# A nanobody interface on a putative monooxygenase

The target is a putative antibiotic biosynthesis monooxygenase from Microthrixaceae: MIIISGTVSLDPSKADAFHVALEALVTATRAEEGNVSYGFYVDPLEAGTYRIFEEWADQAALDAHMGADHMAAFMGQMGDFGVTGIELHSYQASNKTKFM

The starting binder is a 122-residue nanobody: EVQLVESGGGLVQPGGSLRLSCAASGFYIIWYTVSWVRQAPGKGLEWIGEIDKIGKTNYNPSLKSLVTISRDNSKNTLYLQMNSLRAEDTATYYCTAEDELYTGPEERMDYWGQGTTVTVSS

Co-folded model of the target and the binder:
Amino acid sequence: MIIISGTVSLDPSKADAFHVALEALVTATRAEEGNVSYGFYVDPLEAGTYRIFEEWADQAALDAHMGADHMAAFMGQMGDFGVTGIELHSYQASNKTKFM
Amino acid sequence: EVQLVESGGGLVQPGGSLRLSCAASGFYIIWYTVSWVRQAPGKGLEWIGEIDKIGKTNYNPSLKSLVTISRDNSKNTLYLQMNSLRAEDTATYYCTAEDELYTGPEERMDYWGQGTTVTVSS
């Protein structure tokens, strides 16, 4: 399993437009074969910053996601959101165990 | 490992056309501005053009009518179409990728391929 974790920061005044674009991206991404989980989460202490967290079944699923039309469409809108920074890391994960 | 690998070079007649490919592995080109650069024998590097993360292309004005850059994110591959080739287009052709958005603690990396050679000769 692959975990993608990090942050995106943008101009907080663009948040409404960003959330509209995210609805399309997140809905399509969660429907992809091999997506276990996918989301953008607001940082309550830093306006315009979102935690990104993704779980992918394998490398083939992640590769397909990066080539998907809904990813390309979202990237085409990125200039509209005033993005100031992106930091993402990939993790190889195994033995996912119920914690609670 | 991170790699860019150019292919499609070779010998071509003047006036001919050629399509070069640049396959990326170890990273995804969707996050990068990707470019073609060439070096003719005994000369410096000449920028051909680029395609950015949103698909916008910019070209060297002197080459604009002769080249087209495209990308296929599903194949993680960058392309250079060259038309009406001339002897002065003989060069080694490189692809490059530049990360302009990354703000994490790791250094931003410019990646370069090893190049593919195009010879335009009768």

The site has two parts. A helical face of the target, from Q59 to G79, offers methionines M66, M71, M75 and M78 beside polar Q59 and D63, and meets the binder's CDR1 and CDR2 loops. A target strand, T84 to H89, meets CDR3. Numbering is sequential along each chain and follows no antibody scheme.

All structures and outcomes here are computed, with none measured in the laboratory. Each trial makes one change to the best design so far and is compared with it.

## CDR3 on the strand, CDR1 on the helical face

Trial 1. After G104D, the predicted affinity for the target is lower. Binder G104 only grazes target I86 and E87, and the aspartate variant has no reliably modelled position on the target. A carboxylate near E87 could be repelled, or the loop may need glycine's small size and backbone freedom.

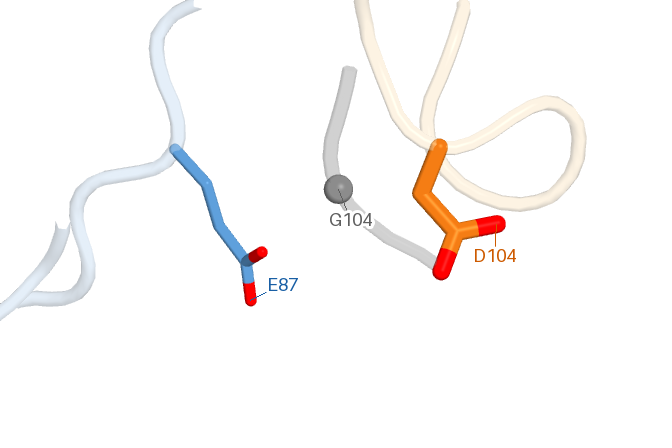
G104D overlaid on the earlier pose near target E87, with the old side chain gray, the new one orange and target residues blue. The close-ups each come from a single predicted structure, whose polar contacts are dashed; a bond that most other predictions lack is treated as absent in the text.

Trial 2. T103L: a worse binder, by prediction. Binder T103 rests against target G85, pairs its backbone with that of target I86, and makes a further hydrogen bond to the same backbone, presumably through its hydroxyl. Leucine is larger and has no hydroxyl, which may suit an exposed strand edge poorly, though its own contacts are uncertain.

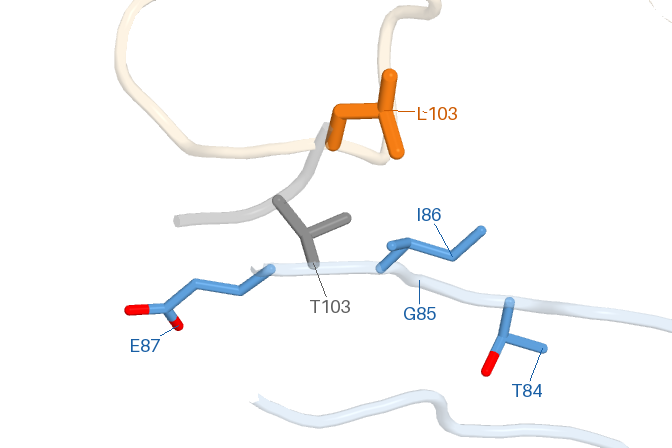
T103L on the earlier pose, beside target T84 to E87.

Trial 3. Should Y28N be made, recognition of the target is expected to deteriorate. Binder Y28 lies against target L62, D63 and M66 and hydrogen-bonds to Q59 and D63. The variant cannot be placed with confidence. Asparagine can form hydrogen bonds, but it probably lacks the reach and nonpolar surface of the ring.

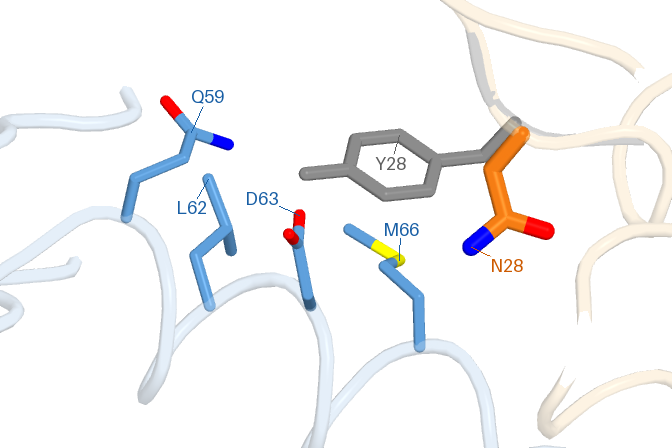
Y28N on the earlier pose, with target Q59, L62, D63 and M66.

Trial 4. The Y102V change hurts predicted binding. Binder Y102 leans on target E87 and hydrogen-bonds to target H89. No dependable complex emerges with valine, whose short, nonpolar side chain seems unable to do both jobs.

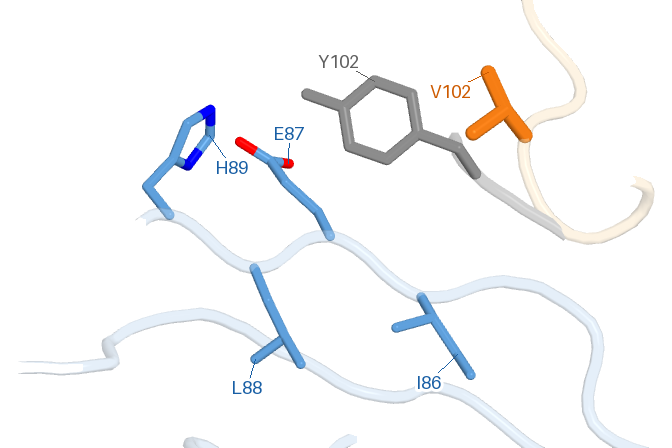
Y102V on the earlier pose, along target I86 to H89.

Trial 5. Bearing the G104A substitution, the binder is predicted to bind less strongly. Glycine's light contact with target I86 and E87 again gives way to an uncertain pose. Alanine adds only a methyl group, so charge cannot be the whole explanation here, and tight space or backbone shape is more likely.

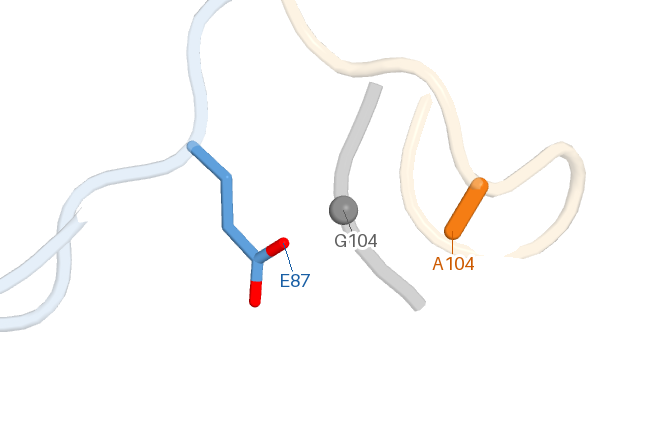
G104A on the earlier pose, near target E87.

Trial 6. After Y28D, the computed affinity is lower. The variant's placement is unresolved, but aspartate would remove the ring from target L62 and M66 and bring negative charge toward target D63. Since neutral asparagine also loses, repulsion is probably at most part of the cause. The starting design remains the best so far.

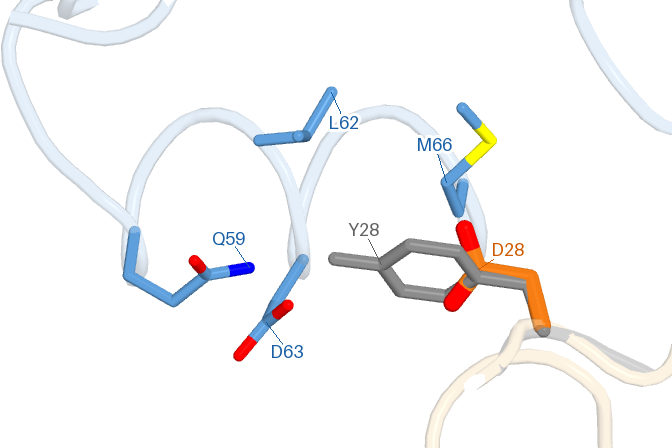
Y28D on the earlier pose, with target Q59, L62, D63 and M66.

## Around target M75 and I86

Trial 7. With W31L, recognition of the target is predicted to improve. Binder W31 touches target M66, M75 and L88, whereas leucine keeps only M75. Elsewhere, binder I54 gains target M78, binder S74 leaves target G67, and binder T103 loses its extra hydrogen bond to target I86. These contacts do not readily explain the gain, although a smaller hydrophobic residue may let the loops settle better. W31L is carried forward.

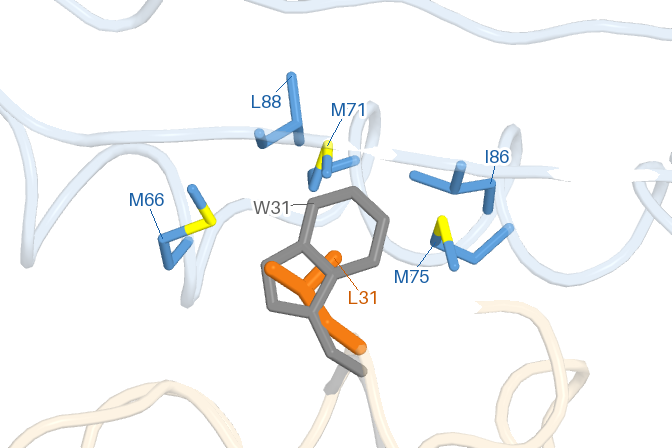
W31L among target M66, M71, M75, I86 and L88.

Trial 8. L101T: a worse predicted binder. Binder L101 sits against target V83 and I86 and forms a backbone hydrogen bond with I86. Threonine leaves the complex poorly defined. Its shorter, more polar side chain probably covers these hydrophobic neighbours less well.

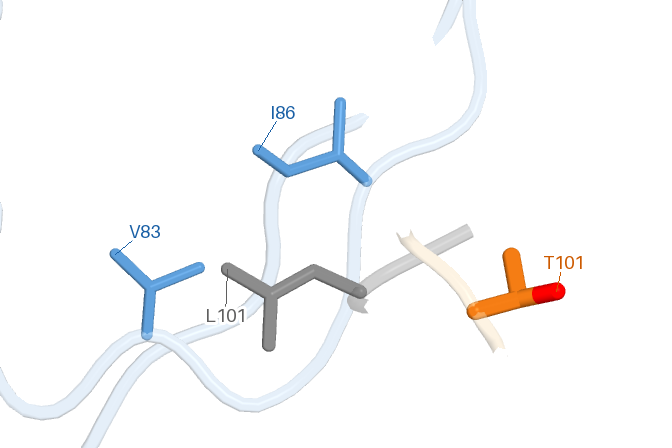
L101T on the earlier pose, beside target V83 and I86.

Trial 9. Should K53P be made, recognition is expected to improve greatly. Binder K53 lies against target M75, which proline only brushes. Binder T103 regains its extra bond to target I86, while binder L101 loses its backbone bond there and binder E106 stops resting on target H89. The contacts alone do not account for so large a gain. Proline may stiffen CDR2 in a useful shape, or it may help to remove a charge beside methionine. K53P is kept along with W31L.

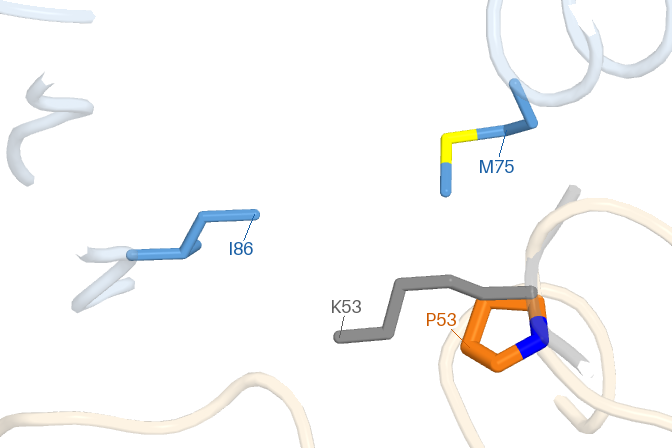
K53P near target M75 and I86.

Trial 10. The I30V change hurts modelled binding. In the best design so far, binder I30 spans target M71, A72 and M75, while valine reaches only M75. Both residues are branched and hydrophobic, so isoleucine's extra carbon appears to supply the reach needed across this patch.

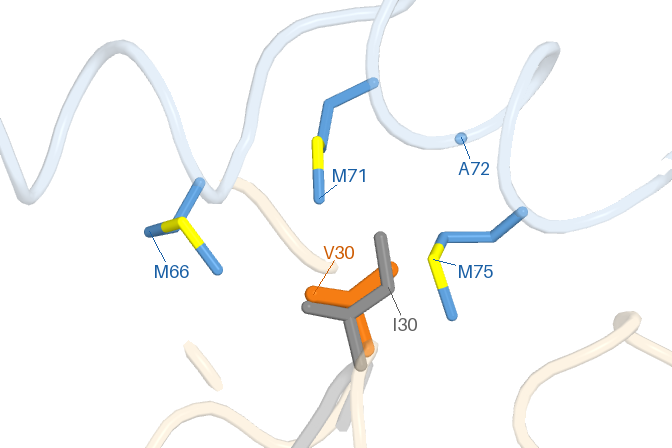
I30V with target M66, M71, A72 and M75.

Trial 11. Bearing L101V, the binder is predicted to bind far less strongly. Leucine's firm contact with target I86 becomes marginal. Binder I30 also loses target M71, and binder Y102 and T103 lose their packing against target E87 and G85, respectively. Valine and threonine are both shorter than leucine and branch next to the backbone, suggesting that this position needs the shape as well as the hydrophobicity.

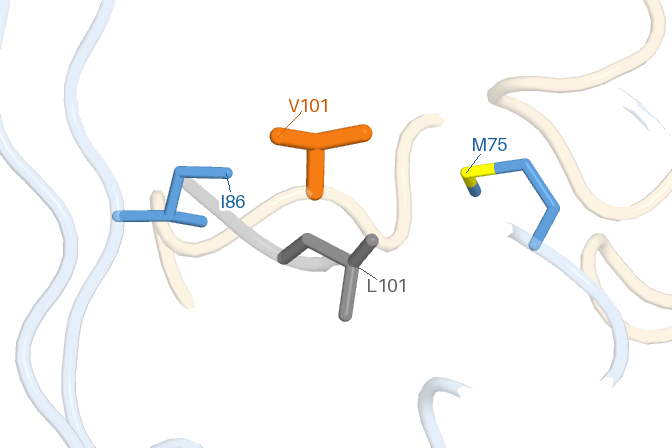
L101V near target M75 and I86.

Trial 12. After L31W, the predicted affinity is lower. Binder L31 now touches target M66 and M75, and restoring tryptophan adds target I86 and L88. Binder I54 gains target M75, while binder I30 loses target A72. Leucine is thus favored with either lysine or proline at binder position 53. A side chain can touch more of the target yet fit less well, perhaps by displacing its neighbours.

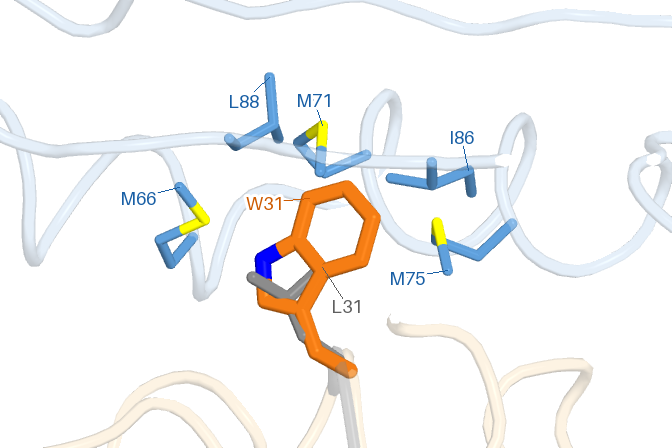
L31W among target M66, M71, M75, I86 and L88.

## The polar borders of the interface

Trial 13. G104R: a far worse binder, as computed. Where glycine skims target I86 and E87, arginine forms a salt bridge with E87. However, binder L101 loses its packing against I86, binder T103 its extra bond to I86, and binder E106 its hydrogen bond to target H89. The charge pair apparently comes at the cost of CDR3's fit. Acidic, neutral and basic replacements all lose, pointing to a need for glycine itself.

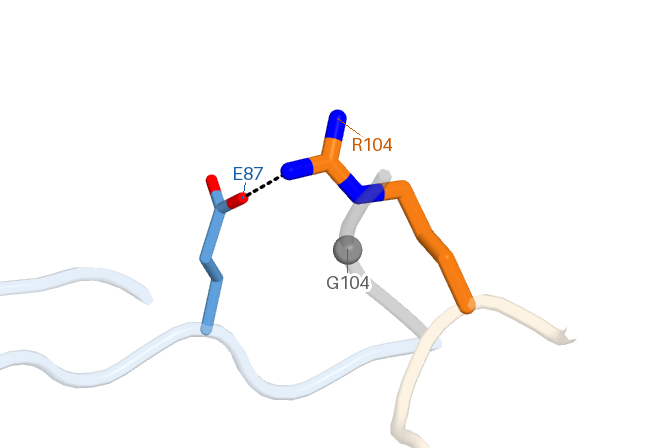
G104R and target E87, with the old binder laid onto the new pose.

Trial 14. Should D52N be made, recognition is expected to continue about unaltered. Neither aspartate nor asparagine at binder position 52 keeps a stable contact with the target, which may be why removing the charge matters little. D52 stays.

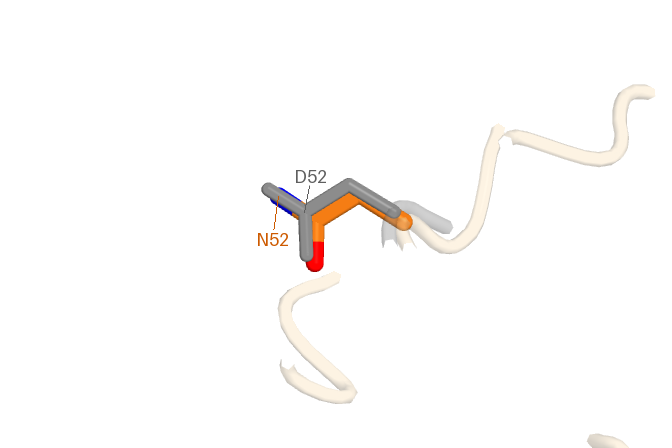
D52N, with no target residue near enough to draw.

Trial 15. The Y28F change greatly hurts predicted binding. Without the hydroxyl, the hydrogen bonds to target Q59 and D63 disappear and the pose shifts, leaving the ring against target M66, M71 and M75. Binder I30 loses target M71 and A72, and binder I54 loses target G76. Hydrogen bonds gained from binder L101 to target I86 and from binder Y102 to target H89 do not compensate. The hydroxyl seems to hold the binder in register on an otherwise greasy surface.

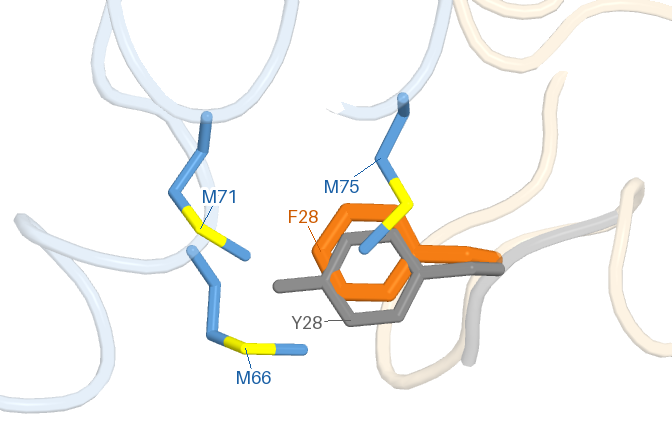
Y28F with target M66, M71 and M75, the old binder laid onto the new pose.

Trial 16. Bearing P105N, the binder is expected to bind far less strongly. Binder P105 has only glancing contact with target E87, and asparagine has no lasting contact, yet binder L101 loses its packing against target I86. Proline's contribution is probably indirect, with its constrained backbone shaping CDR3 so that other residues meet the strand.

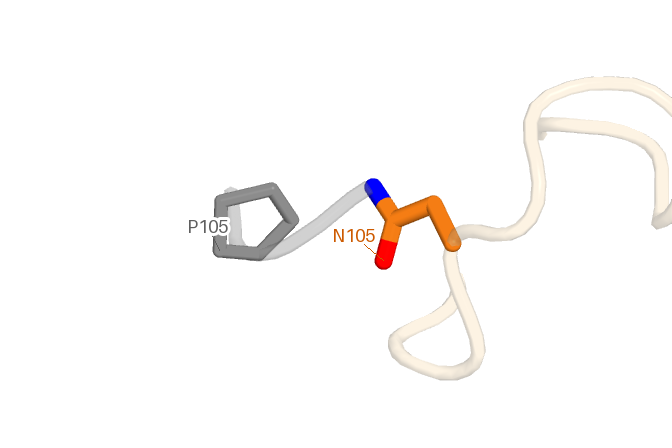
P105N, with the old binder laid onto the new pose and no target residue near enough to draw.

Trial 17. After T103Y, the modelled affinity is lower. Tyrosine retains the contact with target G85 and the backbone pairing with target I86, but lacks threonine's additional bond. Binder L101 regains its backbone bond to I86, and binder E106 settles against target H89, close to the like charge of target E87. Since leucine also loses here, a compact polar residue appears to fit best.

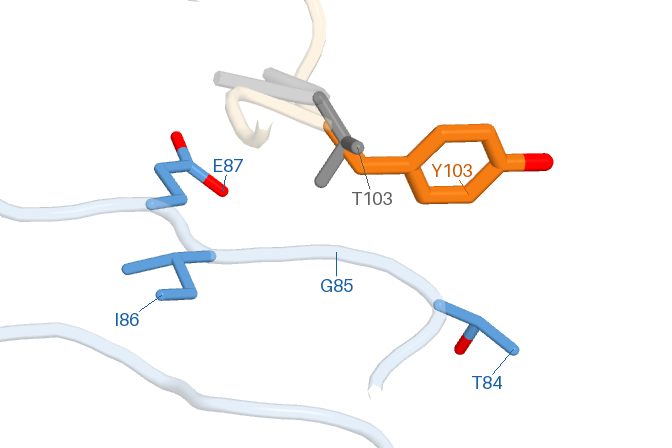
T103Y beside target T84 to E87.

Trial 18. Y28V: a much worse binder, by prediction. Valine offers neither a hydroxyl for target Q59 and D63 nor a broad ring for target L62 and M66, and no trustworthy arrangement of the complex emerges. Taken together, the replacements suggest that binder position 28 needs both features.

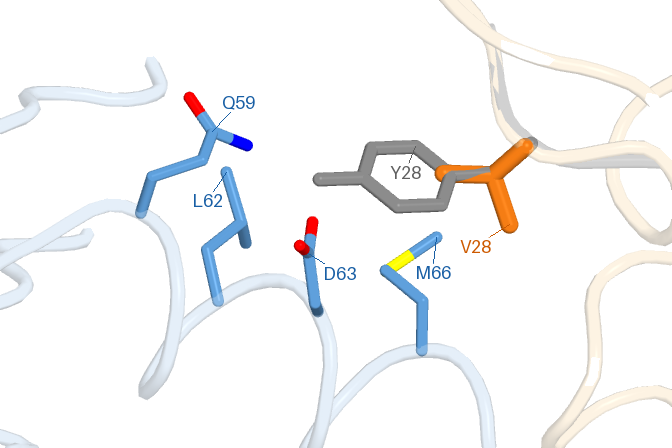
Y28V on the earlier pose, with target Q59, L62, D63 and M66.

## CDR2 beside target G76 to G79

Trial 19. Should I54F be made, recognition is predicted to improve. Binder I54 touches target G76, whereas phenylalanine lies against target M78 and G79. Binder L101 also recovers its backbone bond with target I86. Glycine leaves a shallow, open patch on a helix, which a flat ring may cover better than a branched chain. I54F is kept.

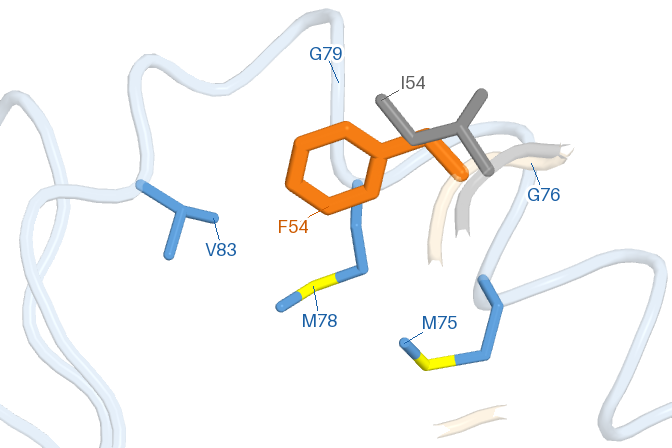
I54F with target M75, G76, M78, G79 and V83.

## The interface as a whole

The best design overall carries W31L/K53P/I54F and has a confidently modelled interface. It is predicted to bind far better than the start, and its sequence is: EVQLVESGGGLVQPGGSLRLSCAASGFYIILYTVSWVRQAPGKGLEWIGEIDPFGKTNYNPSLKSLVTISRDNSKNTLYLQMNSLRAEDTATYYCTAEDELYTGPEERMDYWGQGTTVTVSS

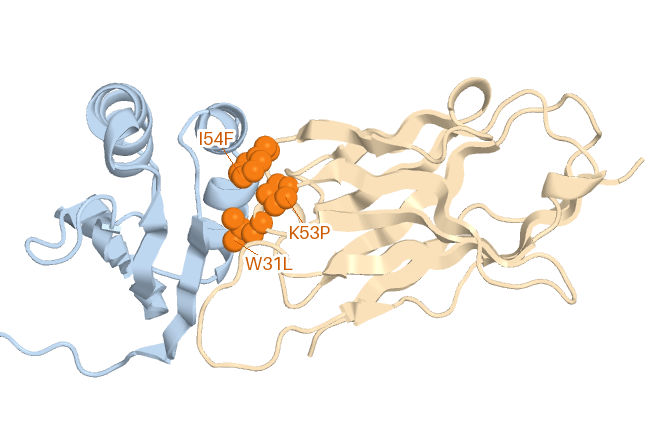
The final complex, with the target pale blue, the binder pale orange and the W31L/K53P/I54F side chains as orange spheres.

On the helical face, the predictions favor tyrosine at binder position 28, with its ring against target L62 and M66 and its hydroxyl toward Q59 and D63. Around target M75 they favor well-sized hydrophobic residues on the binder, isoleucine over valine at 30 and leucine over tryptophan at 31. In CDR2 they prefer proline at 53 and, at 54, a phenylalanine that reaches target M78 and G79.

Along the strand, they favor binder L101 and T103 pairing backbones with target I86, and binder Y102 lying over target E87. Binder G104 and P105 make little contact but are worth keeping, probably for loop shape. The predictions argue against shortening binder residues 28, 30, 101 or 102, adding bulk at 31 or 103, and placing a side chain at 104, even one that gains a salt bridge.